Engineer: What is the target, and where does the binder sit?

Analyst: It is a DUF7716 domain-containing protein from Myxococcaceae, possibly just one domain of it. The binder, a nanobody, is modelled against a patch of helices and neighbouring loops. Every structure and outcome here comes from prediction, with no binding measured.

Engineer: The target sequence is: MSEPRFETLGAVLKDIQNRNWLHSLYGATRPPWTADTLCVVLERDTYSEEVPEFARRHSLRDVLSVHQAQGIVENARRQLAEPGVDELVQAFNYYFKKDAFIRFTER

The starting nanobody, numbered sequentially rather than by an antibody scheme, is: QVQLAESGGGLVQPGGSLRLSCSASGGTFRPSLMGWYRQAPGKQRELVASIFLNSDGFTNYADSVKGRFTISRDNVEKRVYLEMNNLKPEDTAVYYCNADRRPLFYWGQGTQVTVSS

Backbone model:
Amino acid sequence: MSEPRFETLGAVLKDIQNRNWLHSLYGATRPPWTADTLCVVLERDTYSEEVPEFARRHSLRDVLSVHQAQGIVENARRQLAEPGVDELVQAFNYYFKKDAFIRFTER
Amino acid sequence: QVQLAESGGGLVQPGGSLRLSCSASGGTFRPSLMGWYRQAPGKQRELVASIFLNSDGFTNYADSVKGRFTISRDNVEKRVYLEMNNLKPEDTAVYYCNADRRPLFYWGQGTQVTVSS
């Protein structure tokens, strides 16, 4: 059996469209995060509110769902032809703080 | 205490239409993402459509329903709708409303949609 592993936020956002929408991003701290901030993508029980064992063991909290992160990245890609990891992280942090999508100005 | 209520399911002929409705209640609850999922017997629950309520109504659809289903919202009543047109037997399932708001998300009890002649 594979074990959950910590990943950087940047790596997760670049790969987010390949992740399962039923999962969530868990982290030790509240955003704002950086591209190098460690997080873990964990399956949560969609039929209960039980905290995944890995998250409980490492004192991690649910920050955003994969589905929300997918929307953040798709929204960024509708505004910018090729958003870099810094723009994706900026969009992630903005969404967490404002509960809204960031608006980019063309670079 | 968030509660989701689905309505609008039923029996319909192939090619027919149904409109599902979902309302969220629970005092000050304001979900930022709502959606419709479905589950046929023996299968996993799958995404049908989703809509972000905290922006311009950004939507997503499963490939199998694009062009036939439309998700929309009522900004005043905190309701989400799924307009289902040109229904096919493979659309038969229990349809669940979902609200996703950090750190929690919620499911409704489901409403049965049956497409049969």
């Amino acid at each position: 059996m594979s074990e959950p592993r910590f990943e950087t936020l940047g790596a997760v956002l670049k790969d987010i469209q390949n992740r399962n929408w039923l999962h969530s991003l868990y982290g030790a701290t509240r955003p704002p995060w950086t591209a190098d901030t460690l997080c873990v993508v964990l399956e949560r029980d969609t039929y209960s509110e039980e905290v995944p064992e890995f998250a409980r063991r490492h004192s991690l909290r649910d920050v955003l769902s994969v589905h929300q992160a997918q929307g953040i990245v798709e929204n960024a890609r509708r505004q910018l032809a090729e958003p870099g990891v810094d723009e994706l992280v900026q969009a992630f942090n903005y969404y967490f703080k404002k509960d809204a999508f960031i608006r980019f100005t063309e670079r | 205490q968030v509660q989701l209520a689905e309505s609008g399911g039923g029996l319909v002929q192939p090619g027919g239409s149904l409109r599902l409705s979902c309302s969220a209640s629970g005092g000050t609850f304001r979900p930022s993402l709502m959606g419709w999922y479905r589950q046929a017997p023996g299968k996993q629950r799958e995404l049908v459509a989703s809509i972000f309520l905290n922006s311009d109504g950004f939507t997503n659809y499963a490939d199998s329903v694009k062009g036939r289903f439309t998700i929309s919202r009522d900004n005043v009543e905190k309701r989400v709708y799924l307009e289902m047109n040109n229904l096919k037997p493979e659309d038969t399932a229990v349809y669940y409303c979902n609200a996703d708001r950090r750190p929690l998300f919620y499911w409704g009890q489901g409403t049965q949609v049956t497409v049969s002649s």

That is our template until a variant beats it. Does T28S with N54T and L104Y favour binding or disfavour it?

Analyst: Neither, the prediction suggests. Position 28 in CDR1 has no steady contact either way. In CDR2, threonine gives up N54's hydrogen bonds to the target's Y95 and D99, and in CDR3, tyrosine loses L104's contact with the target's E49. Those contacts seem dispensable.

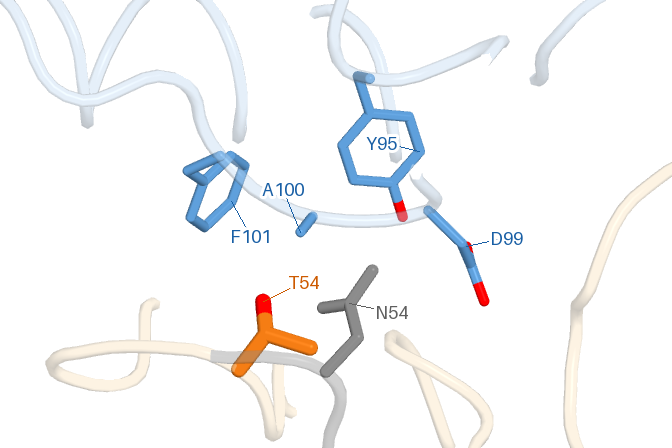
N54T beside the target's Y95, D99, A100 and F101, with the old side chain gray, the new one orange and target residues blue. Here and below, any dashes link polar atoms that lie close in one sampled model; the text follows the consensus of the predictions, so the two can differ.

Engineer: How would you characterise the impact of L33T on the bound state?

Analyst: It is predicted to be destabilised. L33 in CDR1 rests against the target's H67, and with threonine no reliable pose emerges. The shorter, more polar side chain may cover that ring poorly.

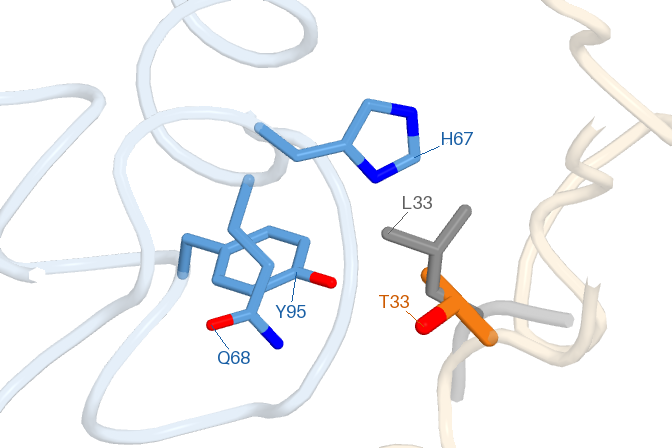
L33T with the target's H67, Q68 and Y95.

Engineer: Do L33F, P103F and L104G together push affinity up or down?

Analyst: Down, in the model, and the placement becomes uncertain. Phenylalanine might crowd the target's H67, while replacing proline and adding glycine could loosen CDR3 near the target's R44 and E49. The effects can't be separated.

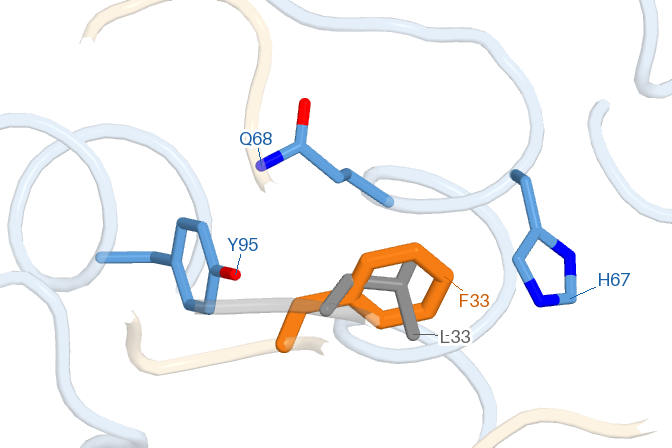
L33F with the target's H67, Q68 and Y95.

Engineer: Would N54S make the binder better?

Analyst: Probably not; it looks unchanged in the prediction. Serine trades the hydrogen bonds to the target's Y95 and D99 for contact with its A100, and the backbone of binder T59 bonds to the target's R78. Asparagine again seems optional.

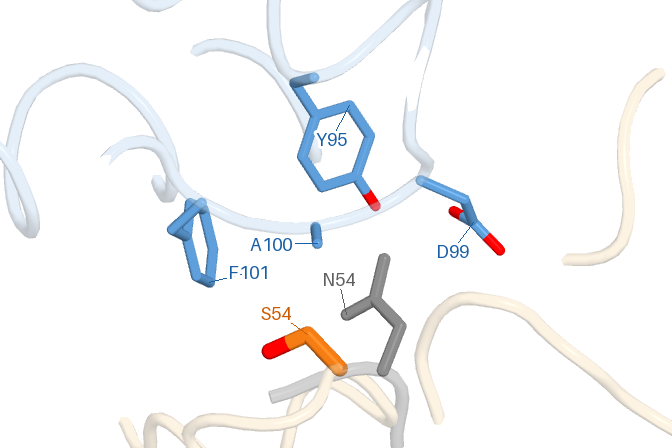
N54S with the target's Y95, D99, A100 and F101.

Engineer: Does D100N favour binding or disfavour it?

Analyst: Neither, it seems from the model. This CDR3 residue keeps its hydrogen bond to the target's S65 but loses its salt bridge to R44, so the charge apparently adds little.

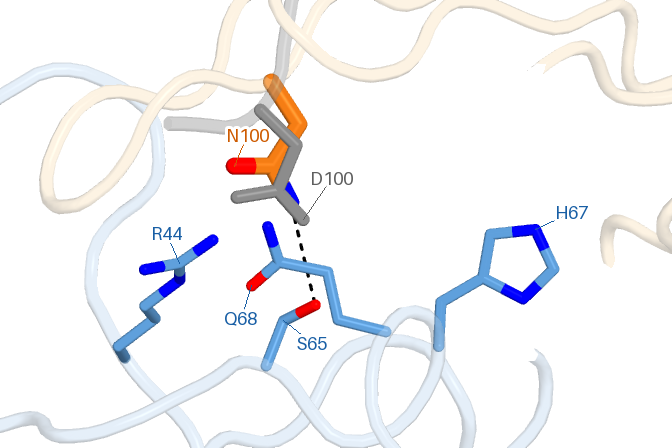
D100N with the target's R44, S65, H67 and Q68.

Engineer: What do F52Q, D100H and R102L do to the bound state?

Analyst: They are predicted to destabilise it greatly, leaving no dependable pose. In the template, F52 in CDR2 lies against the target's Q68, G71, Y95 and F101, and R102 in CDR3 against its L64 and F96. Polar glutamine may suit that aromatic patch badly, but either CDR3 change could contribute.

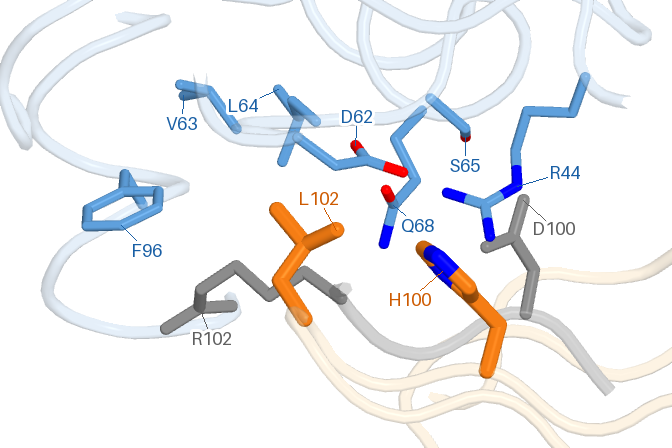
R102L and D100H with the target's R44, D62, L64, S65, Q68 and F96.

Engineer: I'd welcome your opinion on whether S50L with N54R pushes affinity up or down.

Analyst: Down, as computed, with no trustworthy pose. S50 in CDR2 sits close against the target's H67 and hydrogen-bonds to it. Leucine can't make that bond and may not fit, though the long arginine at 54 could also be responsible.

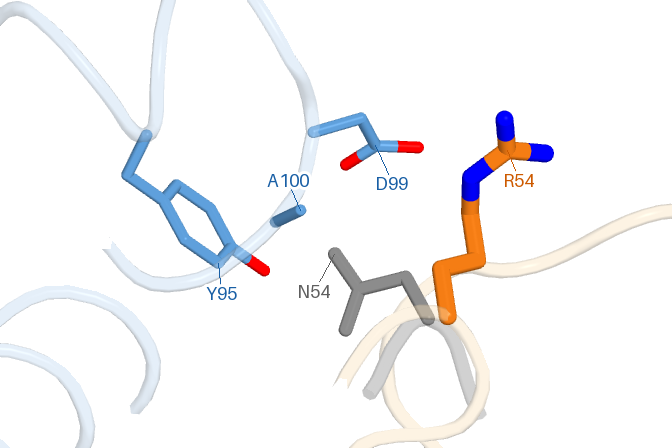
N54R with the target's Y95, D99 and A100.

Engineer: Would L33R make the binder better?

Analyst: Probably not; it looks worse, and the model can't place it with confidence. A long, charged side chain replaces the leucine against the target's H67. Since threonine also loses ground, this spot may prefer a medium-sized hydrophobic residue.

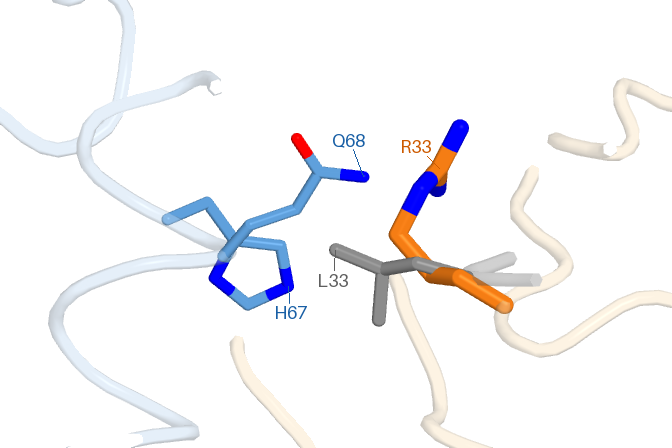
L33R with the target's H67 and Q68.

Engineer: Does F52I favour binding or disfavour it?

Analyst: It favours it in the prediction, and this variant becomes the template. Isoleucine keeps the target's Q68 and F101 and picks up H67, while contact with G71 and Y95 fades. The pose shifts: binder L33 eases off H67, and framework L47 meets the target's W21 and L22. The smaller hydrophobic side chain may let the nanobody seat better.

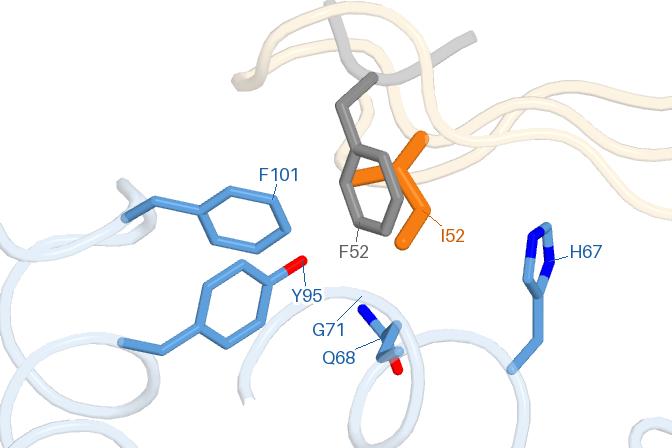
F52I with the target's H67, Q68, G71, Y95 and F101.

Engineer: How do N54S, F58Y and D100E affect the bound state?

Analyst: It is greatly stabilised in the model, and all three enter the template. Y58 in CDR2 keeps phenylalanine's packing along the target's H67, Q70, G71 and E74 and adds a hydrogen bond to Q17. S54 drops the bonds to the target's D99, and E100 preserves the salt bridge to R44. The tyrosine hydroxyl is a plausible contributor, but it isn't tested alone.

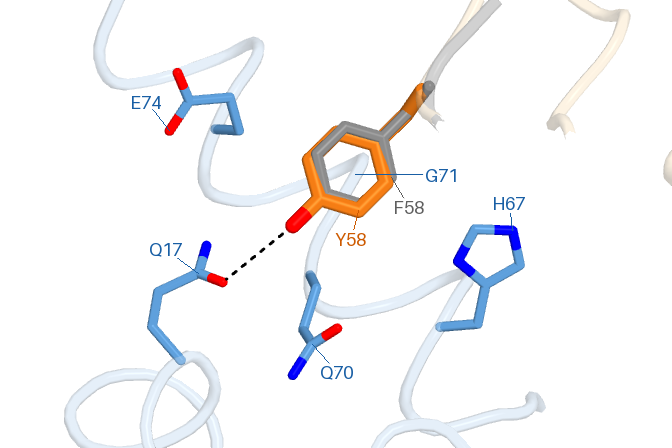
F58Y with the target's Q17, H67, Q70, G71 and E74.

Engineer: Does I52F with S54T move affinity up or down?

Analyst: Sharply down, by prediction. Phenylalanine leaves the target's H67 and Q68 for G71, the pose shifts, and binder L47 loses the target's L22. T54 gains a hydrogen bond to the target's D99 backbone, to no avail. This fits the earlier preference for isoleucine, although threonine may share the cost.

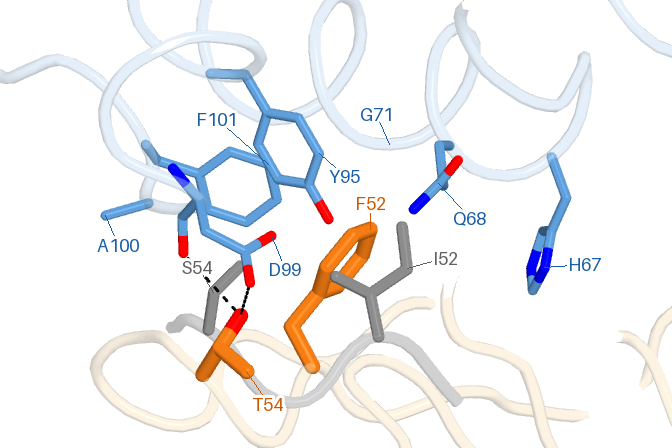
I52F and S54T with the target's H67, Q68, G71, Y95, D99, A100 and F101.

Engineer: Would S32D, S50F and R102M improve the binder?

Analyst: Probably not; it looks far worse, with no convincing predicted pose. Aspartate at 32 in CDR1 brings negative charge near the target's D99. Phenylalanine puts bulk where S50 fits against the target's W21 and H67. Methionine forfeits R102's salt bridge to the target's D62 and hydrogen bond to Q68. Any of these could matter.

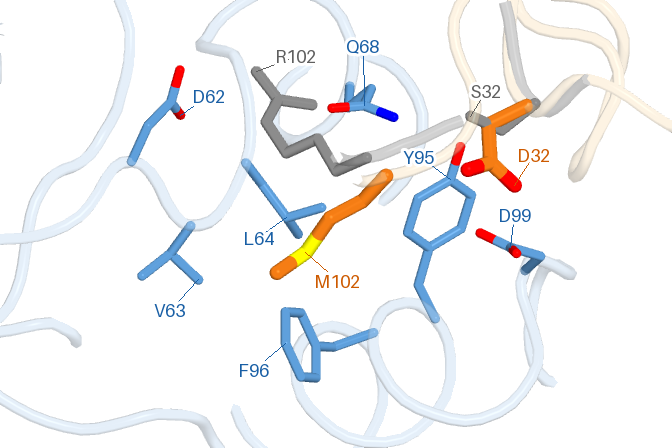
R102M and S32D, laid onto the template's pose, with the target's D62, L64, Q68, Y95, F96 and D99.

Engineer: Do G57S and F105M favour binding or disfavour it?

Analyst: They are predicted to favour it, and both join the template. S57 in CDR2 only grazes the target's R78, and M105 in CDR3 loses phenylalanine's faint contact with its R44 and E49, which hardly explains a gain. The effect may be indirect: binder R101 now bonds to the target's K98 backbone, the backbone of binder Y61 bonds to W21, and binder R102 moves away from the like-charged R44.

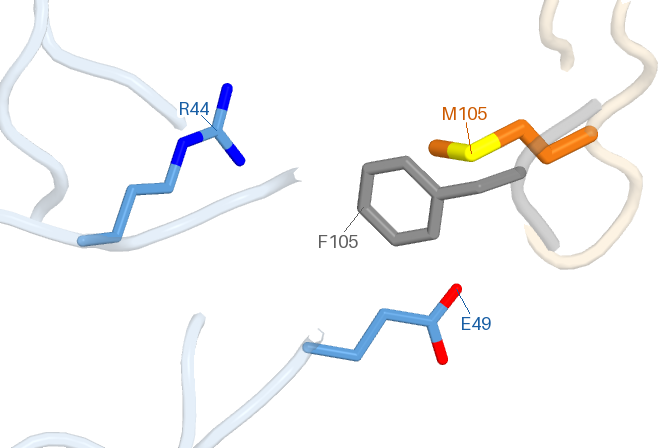
F105M with the target's R44 and E49.

Engineer: What is the impact of Y58E with R101Y on the bound state?

Analyst: It is strongly destabilised in the model, and no clear pose remains. Glutamate replaces a ring lying along the target's helix with a negative charge near its E74. Tyrosine at 101 in CDR3 removes the arginine that bonds to the target's K98 backbone beside acidic D99. Either could hurt.

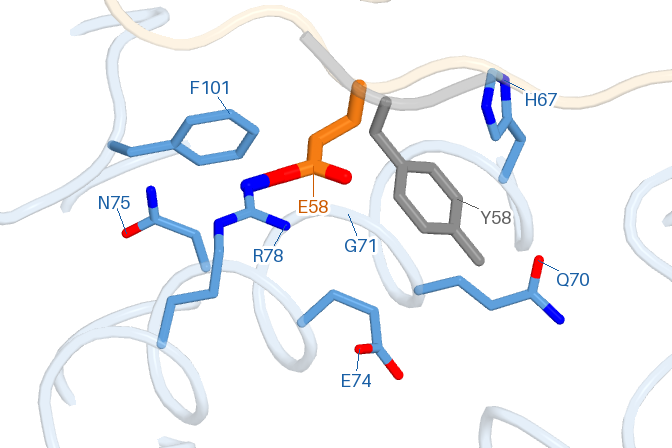
Y58E with the target's H67, Q70, G71, E74, N75, R78 and F101.

Engineer: Does Y58F with R102K take affinity up or down?

Analyst: Down, the model says. Without its hydroxyl, the ring loses the target's Q17 and slides toward N75, R78 and F101. Lysine abandons R102's hold on the target's F96 and D99, pairing with D62 but nearing the positive R44. Even these conservative changes relocate contacts, though their shares of the loss are unknown.

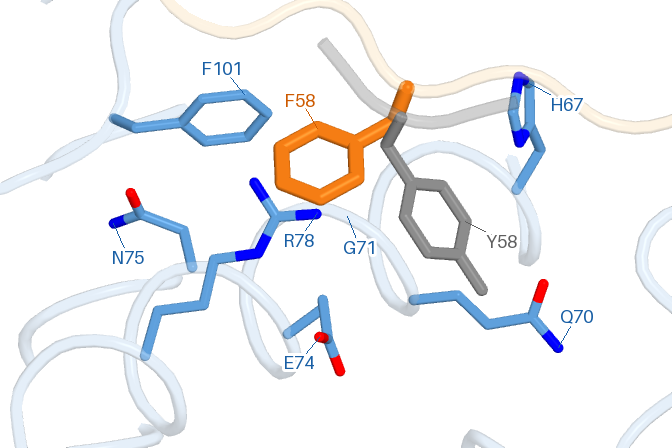
Y58F with the target's H67, Q70, G71, E74, N75, R78 and F101.

Engineer: Would L33N with S54M make the binder better?

Analyst: Probably not; it is predicted to be much worse. N33 gains a hydrogen bond to the target's Q68, but M54, while still touching the target's F101, loses serine's bond to that backbone. Binder D56 also loses F101, and binder S50 its packing with H67. Both bulk at 54 and polarity at 33 are suspects.

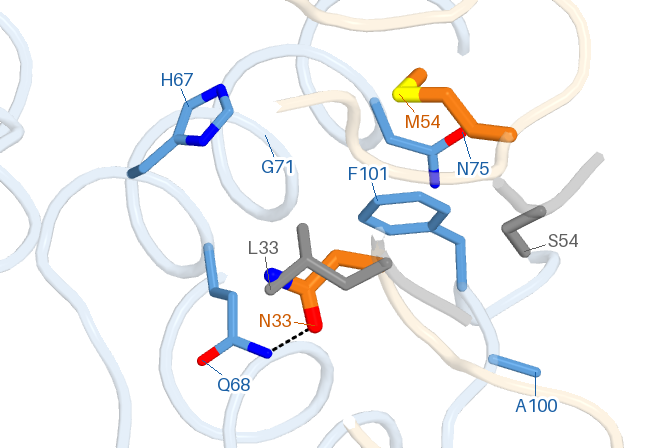
S54M and L33N with the target's H67, Q68, G71, N75, A100 and F101.

Engineer: Do S50T and I52T favour binding or disfavour it?

Analyst: They strongly disfavour it in the prediction. T50 keeps the hydrogen bond to the target's H67 but no longer packs against it, and T52 merely brushes the target's H67, Y95 and F101. Framework N60 also loses its bond to H67. Thinner hydrophobic packing is a likely reason, though neither change is isolated.

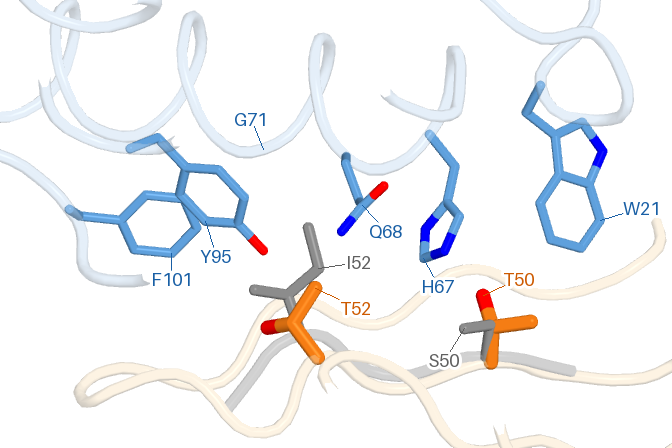
I52T and S50T with the target's W21, H67, Q68, G71, Y95 and F101.

Engineer: Which design comes out best overall?

Analyst: The one carrying F52I, N54S, G57S, F58Y, D100E and F105M. It is predicted to be far better than the start, with a confidently modelled interface. Its sequence is: QVQLAESGGGLVQPGGSLRLSCSASGGTFRPSLMGWYRQAPGKQRELVASIILSSDSYTNYADSVKGRFTISRDNVEKRVYLEMNNLKPEDTAVYYCNAERRPLMYWGQGTQVTVSS

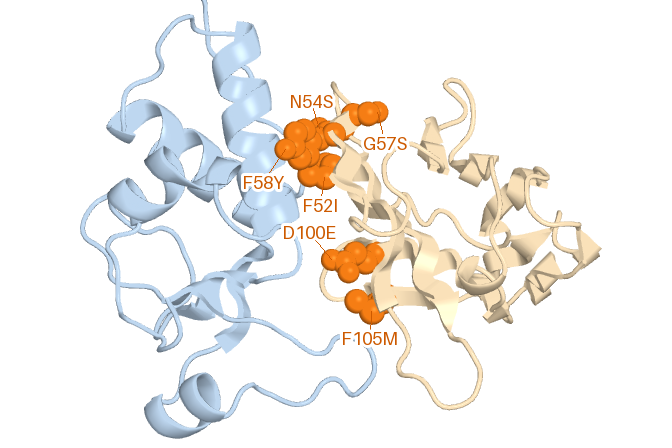
The final complex, with the target pale blue, the binder pale orange and side chains that differ from the start as orange spheres.

Engineer: So what does this target want from a binder?

Analyst: The predictions favour an interface led by CDR2 and gathered around the target's H67. That means a small hydrogen-bonding serine at binder position 50, isoleucine at 52 against the target's H67, Q68, Y95 and F101, and tyrosine at 58 lying along the helix and reaching Q17. Binder S54 bonds to the target's F101 backbone, and binder D56 pairs with its R78. Framework L47, N60 and Y61 engage the target's W21, while the CDR3 arginines at 101 and 102 address its F96, K98 and D99.

The predictions also favour keeping leucine at binder position 33, and avoiding phenylalanine or polar residues at 52. Bulk at 50 or 54, negative charge at 32 or 58, and replacing either arginine look risky too, although those warnings rest on variants with several changes at once.